Side-chain changes in a minibinder against DNA polymerase III subunit chi

A tryptophan on a helix marks this site on DNA polymerase III subunit chi from Haemophilus influenzae. Acidic side chains lie beside it, and a long loop rich in prolines and aromatic residues follows it.

Target sequence: MAKTAQFYILTENCTLTVEEIACNLAASIWRSGKKVLISCESEAQALEIDERLWQRDPNEFVPHNLSGEATQYPTPIEISWLGKRNLQRRDLLINLQQEIPDFSHSFTQIIDFVPKDDALKTQARERYKQLRLQGWNLSTENVG

Starting binder, 88 residues: GDERKEEELKKALAVIYDHGKKKFGGNEELASNLVFFFTKNAKRLKAMRGKDEELIREKLEHMRQVLRPYMDDELVEKVMAALERFVS

The tryptophan is target W54, and the acidic patch comprises target D50, E51 and E69. Binder helix 2 runs along the loop and the patch, while helix 3 meets target W54 and P58. All structures and binding outcomes here are computational estimates, and none has been measured. Changes always refer to the binder, and each variant is compared with its parent sequence, the best design up to that point.

N41Q+V66I+P69N alters residues that rest on target W54, rest on target P58 and graze target P58 and N59, respectively. The variant scores level with the parent sequence and is set aside. Binder Q41 and I66 keep the same partners, and a hydrogen bond from binder N69 to the target P58 backbone brings no net gain.

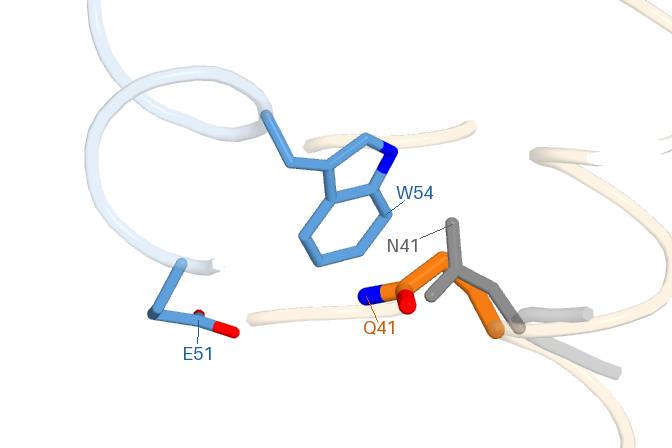
N41Q is shown near target E51 and W54, with the old side chain gray, the new one orange and target residues blue. The close-ups each come from a single predicted structure, whose polar contacts are dashed; the description keeps to bonds found in a majority of the models.

L30Y+L34Y+K40Y replaces two leucines lying on target W30 and F61 and a lysine that forms salt bridges with target D50 and E69. This variant scores far below the parent sequence. No reliable bound arrangement is predicted, so crowding by the rings and loss of the charge are only possible explanations.

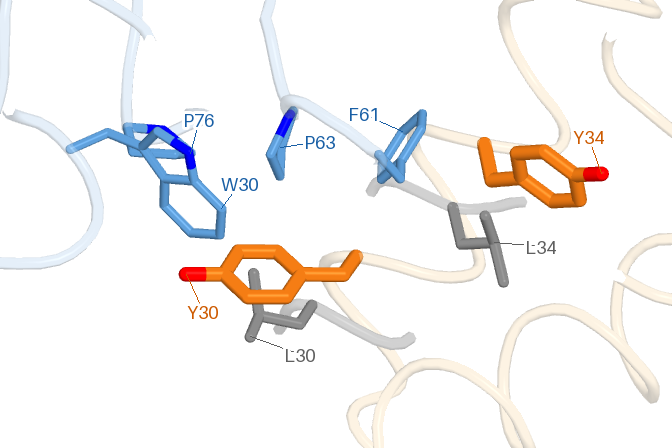
L30Y+L34Y is shown with target W30, F61, P63 and P76.

In E29M+N41Y+V66L, the original residues touch target Y73, W54 and P58, respectively. The variant scores above the parent sequence and takes its place. All three contacts persist, and binder Y41 adds hydrogen bonds to target D50 and H64. Reaching these polar groups while covering the tryptophan plausibly helps, although the other changes may contribute.

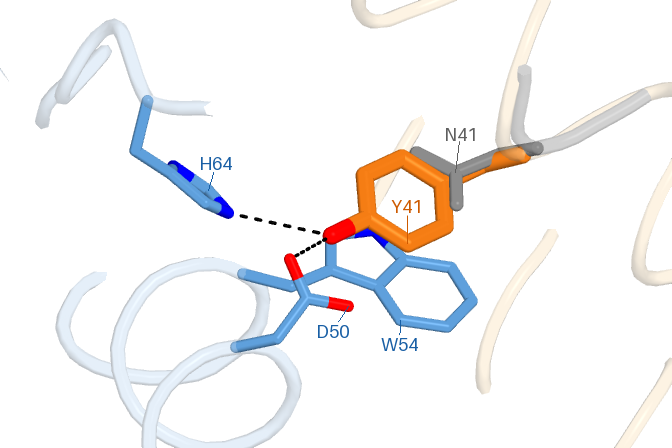
N41Y is shown with target D50, W54 and H64.

K40R+Y41L+K59R exchanges that tyrosine and two lysines, the first paired with target D50 and E69 and the second with target E51. It scores below the parent sequence. Both arginines preserve the salt bridges, whereas binder L41 covers target W54 without the tyrosine's hydrogen bonds, which may account for part of the decline.

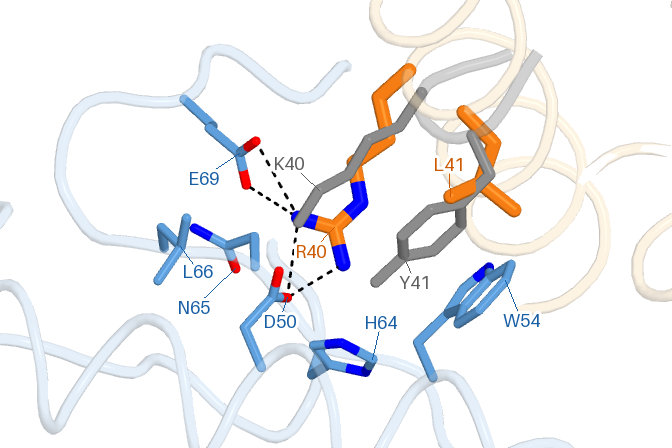
K40R+Y41L appears beside target D50, W54, H64 and E69.

F37M+K40A+H62L replaces a phenylalanine on target W54, F61 and H64, the lysine between target D50 and E69, and a histidine on target P58. The combination scores below the parent sequence. Binder M37 covers similar ground and L62 shifts to target Q55, but binder A40 cannot form salt bridges, and binder Y41 trades its hydrogen bonds for one to target E51. Poorer pairing with the acidic patch is a likely cost.

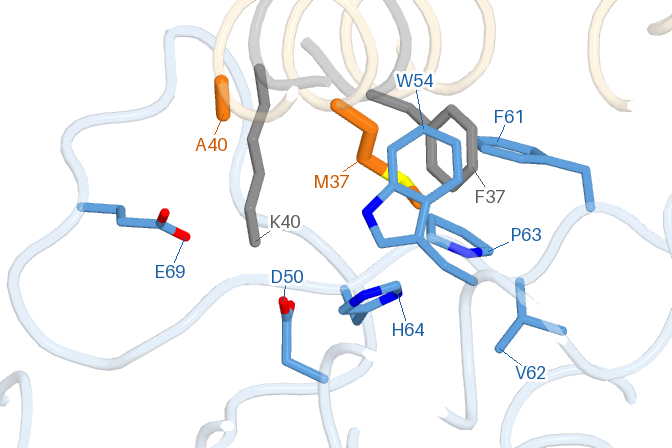
F37M+K40A is drawn with target D50, W54, F61, H64 and E69.

F37N+L66V changes the same phenylalanine and returns the leucine on target P58 to valine. Scoring above the parent sequence, this variant is carried forward. Binder N37 stays on target W54 and hydrogen bonds to the target H64 backbone, binder V66 touches target W54 as well as P58, and binder E28 gains a hydrogen bond to target Y73. A small polar group may suit the loop backbone better than a ring does, though the two changes are not separated.

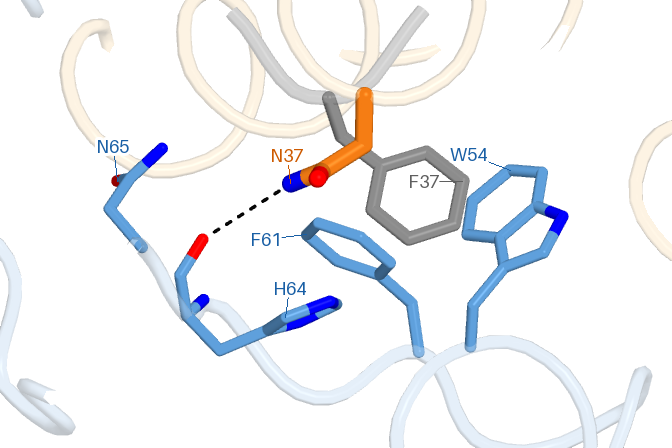
F37N is shown with target W54, F61, H64 and N65.

M29Q+F36H+K40L alters the methionine on target Y73 and P76, the phenylalanine on target E69 and T71, and the lysine at the acidic patch. It scores far below the parent sequence. Binder H36 gains a hydrogen bond to target E69, but binder Q29 loses target P76 and binder L40 makes no salt bridges. A hydrocarbon beside unpaired carboxylates is probably unfavorable.

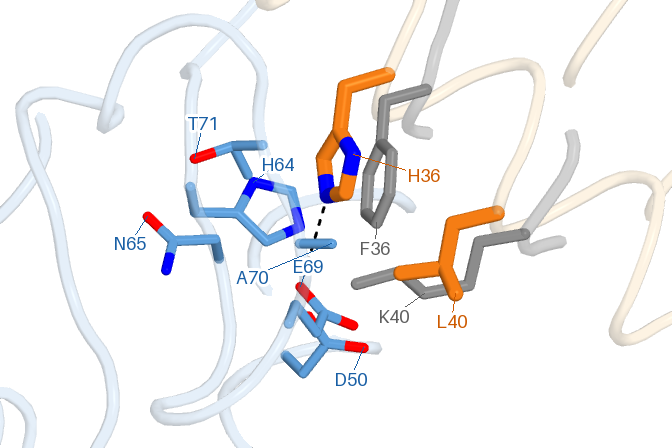
F36H+K40L appears with target D50, E69, A70 and T71.

Y41Q+R49K+P69V involves the tyrosine bonded to target D50 and H64, a loop arginine with no lasting target contact, and the proline grazing target P58 and N59. The variant scores slightly above the parent sequence and succeeds it. Binder Q41 lies on target W54 and hydrogen bonds to target E51, binder K49 stays free, and binder V69 settles against target P58 and N59. Either new interaction could supply the small gain.

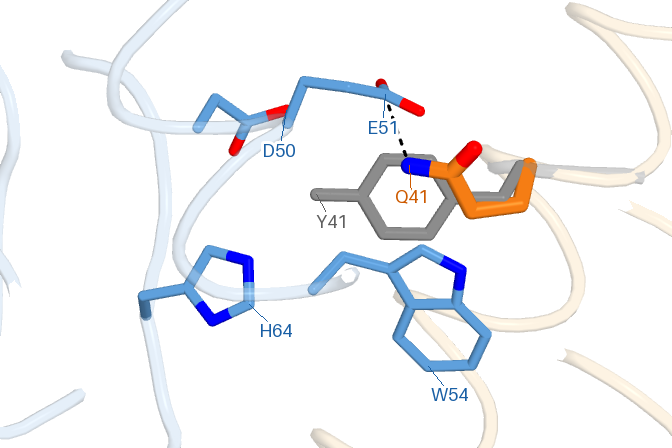
Y41Q is drawn with target D50, E51, W54 and H64.

L30K+V66W replaces the leucine against target W30 and P63 and the valine against target W54 and P58. The pair scores below the parent sequence. Both positions keep their partners and binder W66 also reaches target F61, yet binder H62 loses its hold on target W54 and P58. The large indole may displace the histidine, and lysine may be ill suited to nonpolar neighbors.

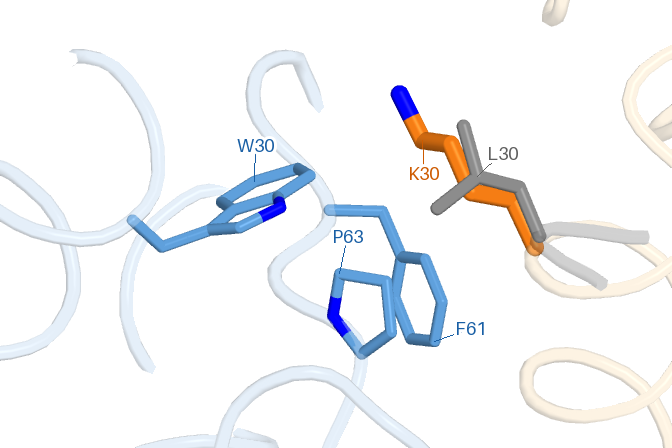
L30K is shown with target W30, F61 and P63.

N37F+Q41N changes two amides that flank target W54 and hydrogen bond to target H64 and E51, respectively. The result scores far below the parent sequence. Binder F37 spreads over target W54 and F61 through H64, and binder N41 still touches the tryptophan, but both hydrogen bonds disappear. Broader packing apparently fails to replace them.

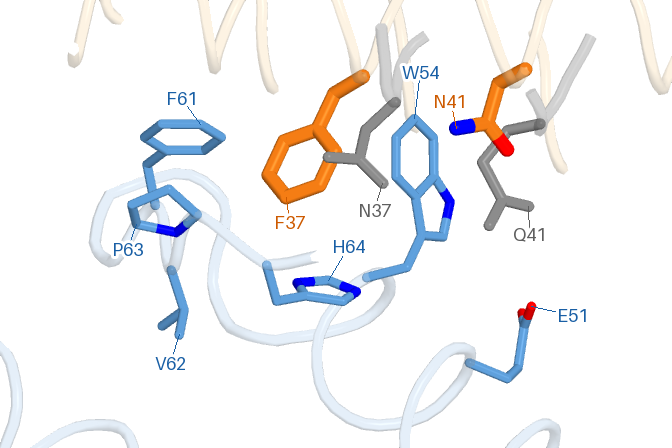
N37F+Q41N appears beside target E51, W54, F61 and H64.

In F24L+S32Y+H62F, the phenylalanine touches target F61, the serine touches target Y73, and the histidine lies across target W54, Q55 and P58 while bonding to the tryptophan's backbone. The variant scores about the same as the parent sequence, which is retained. Binder L24 loses contact, binder Y32 spans target T71 to Y73, and binder F62 covers the histidine's surface without its hydrogen bond. Gains and losses may cancel.

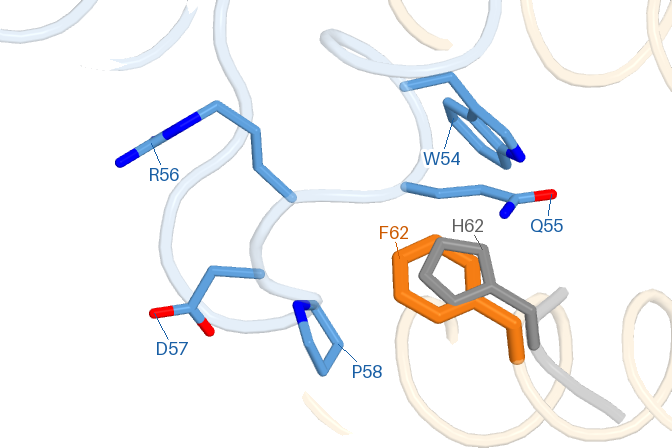
H62F is drawn with target W54, Q55, D57 and P58.

K40R+V66I enlarges the lysine paired with target D50 and E69 and the valine on target W54 and P58. It scores below the parent sequence. The new side chains keep the same interactions, so the contacts do not explain the decline.

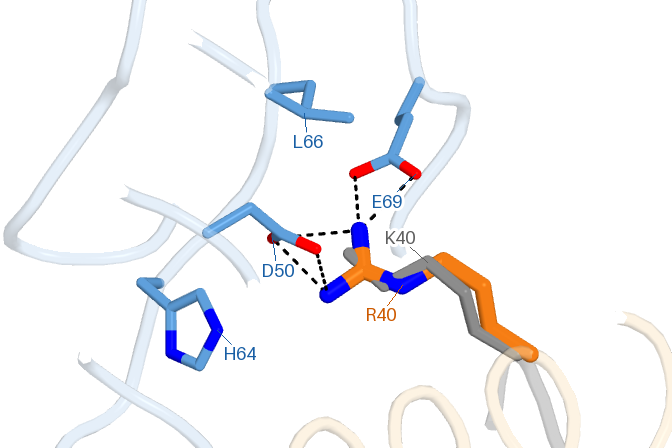
K40R is shown with target D50, H64, L66 and E69.

N33Q+K59N+H62E alters an asparagine on target F61, P63 and the H64 backbone, the lysine paired with target E51, and the histidine over target W54 and P58. This set scores far below the parent sequence. Binder Q33 keeps its contacts and adds target T75, but binder N59 loses the salt bridge and binder E62 only hydrogen bonds to target Q55. Lost ring packing and a more negative charge near the acidic patch are plausible causes.

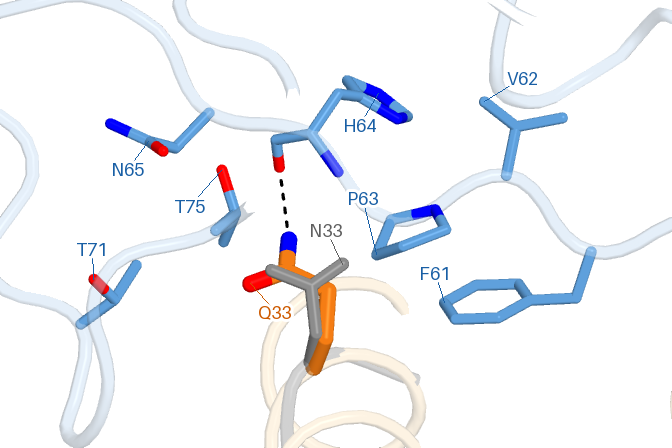
N33Q appears with target F61, P63, H64 and T75.

M29F+F36N+H62T replaces the methionine on target P63, Y73 and P76, the phenylalanine on target E69 and T71, and the same histidine. The variant scores far below the parent sequence. Binder F29 covers more of the loop, but binder N36 scarcely reaches the target and binder T62 retains only target Q55. Removing two rings seems to outweigh adding one elsewhere.

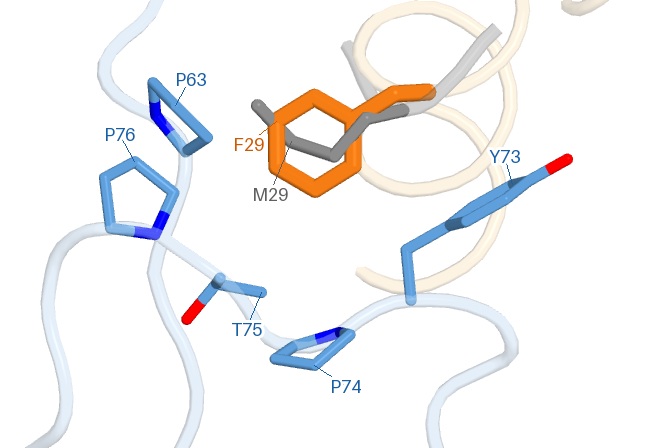
M29F is drawn with target P63, Y73, P74, T75 and P76.

M29E+N33Q+N37Q changes that methionine and lengthens both asparagines that hydrogen bond to target H64. It scores slightly below the parent sequence. Binder Q37 still bonds to target H64, binder Q33 switches to the target P74 backbone, and binder E29 touches only target Y73. The small cost may reflect reduced proline packing or the hydrogen bonds lost by binder E28 and Q41.

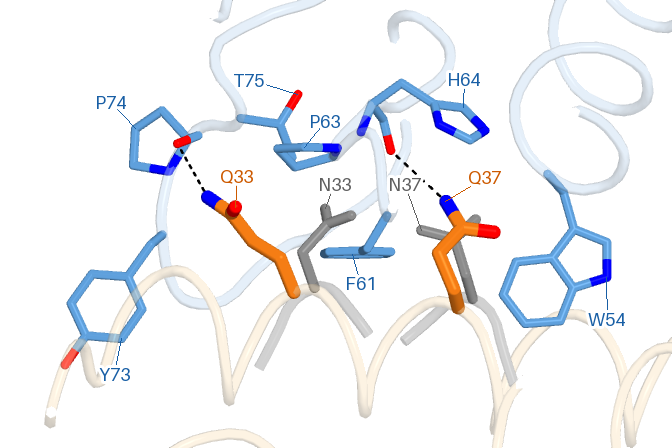
N33Q+N37Q is shown with target W54, F61, H64 and P74.

S32E+N37D+K59R affects the serine on target Y73, the asparagine on target W54 and H64, and the lysine paired with target E51. Scoring level with the parent sequence, it is not adopted. Binder E32 adds target Q72, binder R59 keeps the salt bridge, and binder D37 stays on target W54 without the hydrogen bond to target H64. Small size and polarity may therefore matter more at position 37 than that particular bond.

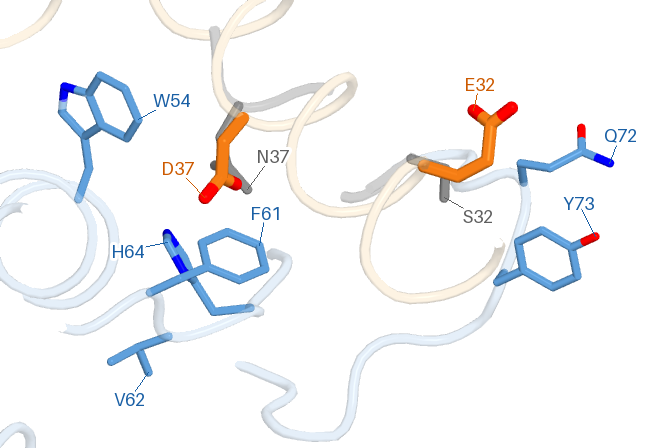
S32E+N37D appears beside target W54, H64, Q72 and Y73.

N33F+H62D replaces the asparagine bonded to the target H64 backbone and the histidine bonded to the target W54 backbone. The pair scores far below the parent sequence. Both bonds vanish, although binder F33 touches much of the loop, and binder D62 is left with a hydrogen bond to target Q55. This fits a preference for a ring at position 62, though the bulk at 33 could also be responsible.

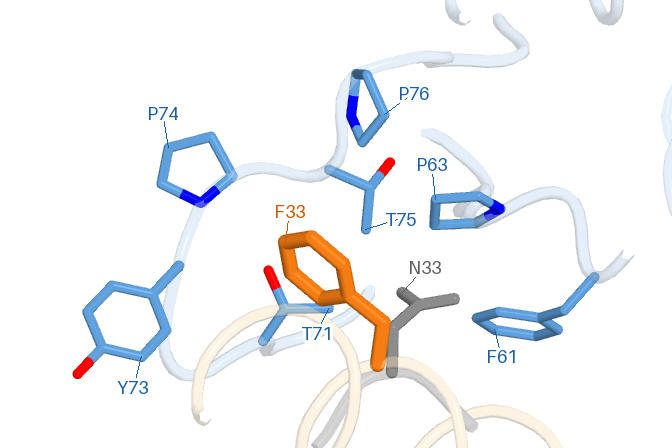
N33F is drawn with target F61, P63, Y73 and T75.

E28F+L30V+F36S alters the glutamate bonded to target Y73, the leucine on target W30 and P63, and the phenylalanine on target E69 and T71. This variant scores below the parent sequence. Binder F28 meets the tyrosine without a hydrogen bond, binder V30 trades target W30 for F61, and binder S36 makes no lasting contact. Any of these losses could contribute.

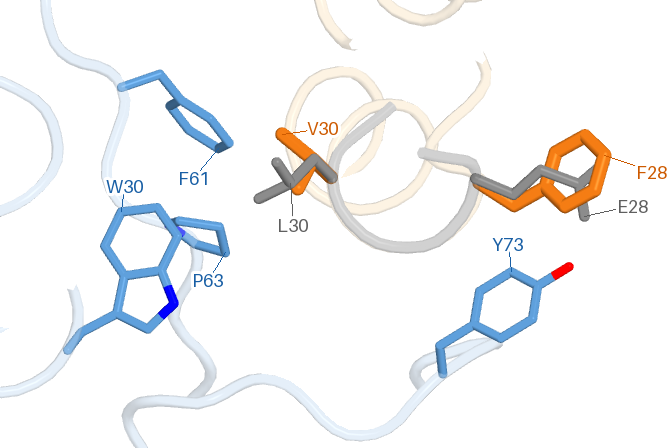
E28F+L30V is shown with target W30, F61, P63 and Y73.

The best design overall is the one produced by Y41Q+R49K+P69V. It differs from the start by E29M+F37N+N41Q+R49K+P69V, scores far above it, and has a confidently predicted interface.

Final binder: GDERKEEELKKALAVIYDHGKKKFGGNEMLASNLVFNFTKQAKRLKAMKGKDEELIREKLEHMRQVLRVYMDDELVEKVMAALERFVS

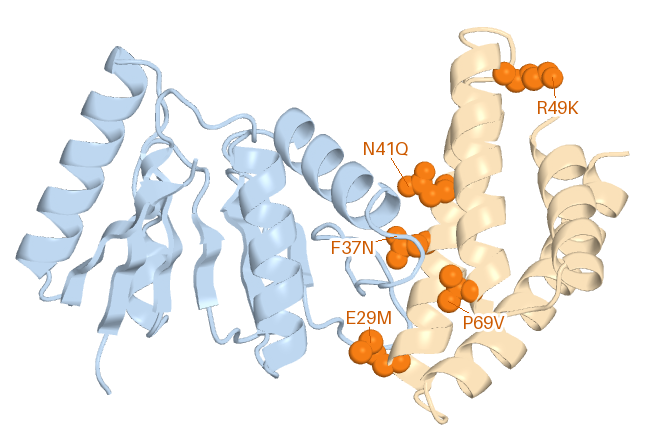
The final complex is shown with the target pale blue, the binder pale orange and the side chains that differ from the start as orange spheres.

The predictions favor a binder that surrounds target W54 while meeting the polar groups around it. On binder helix 2, this means a small polar residue at 37 and a side chain at 41, such as glutamine or tyrosine, long enough to hydrogen bond to the acidic patch. Binder K40, R44 and K59 supply the matching positive charge. On helix 3, the favored arrangement has a ring at 62, histidine or phenylalanine, with compact valines at 66 and 69 against target P58. Along the target loop, it keeps binder M29, L30 and F36 for packing and binder N33 for a backbone hydrogen bond.

The predictions disfavor variants that remove the charge at binder position 40, put acidic or nonaromatic residues at 62, shrink 36, or introduce large rings at 30, 33, 34 or 66. Wider contact by one side chain repeatedly fails to offset losses elsewhere. Because every variant combines changes, each of these preferences remains an inference.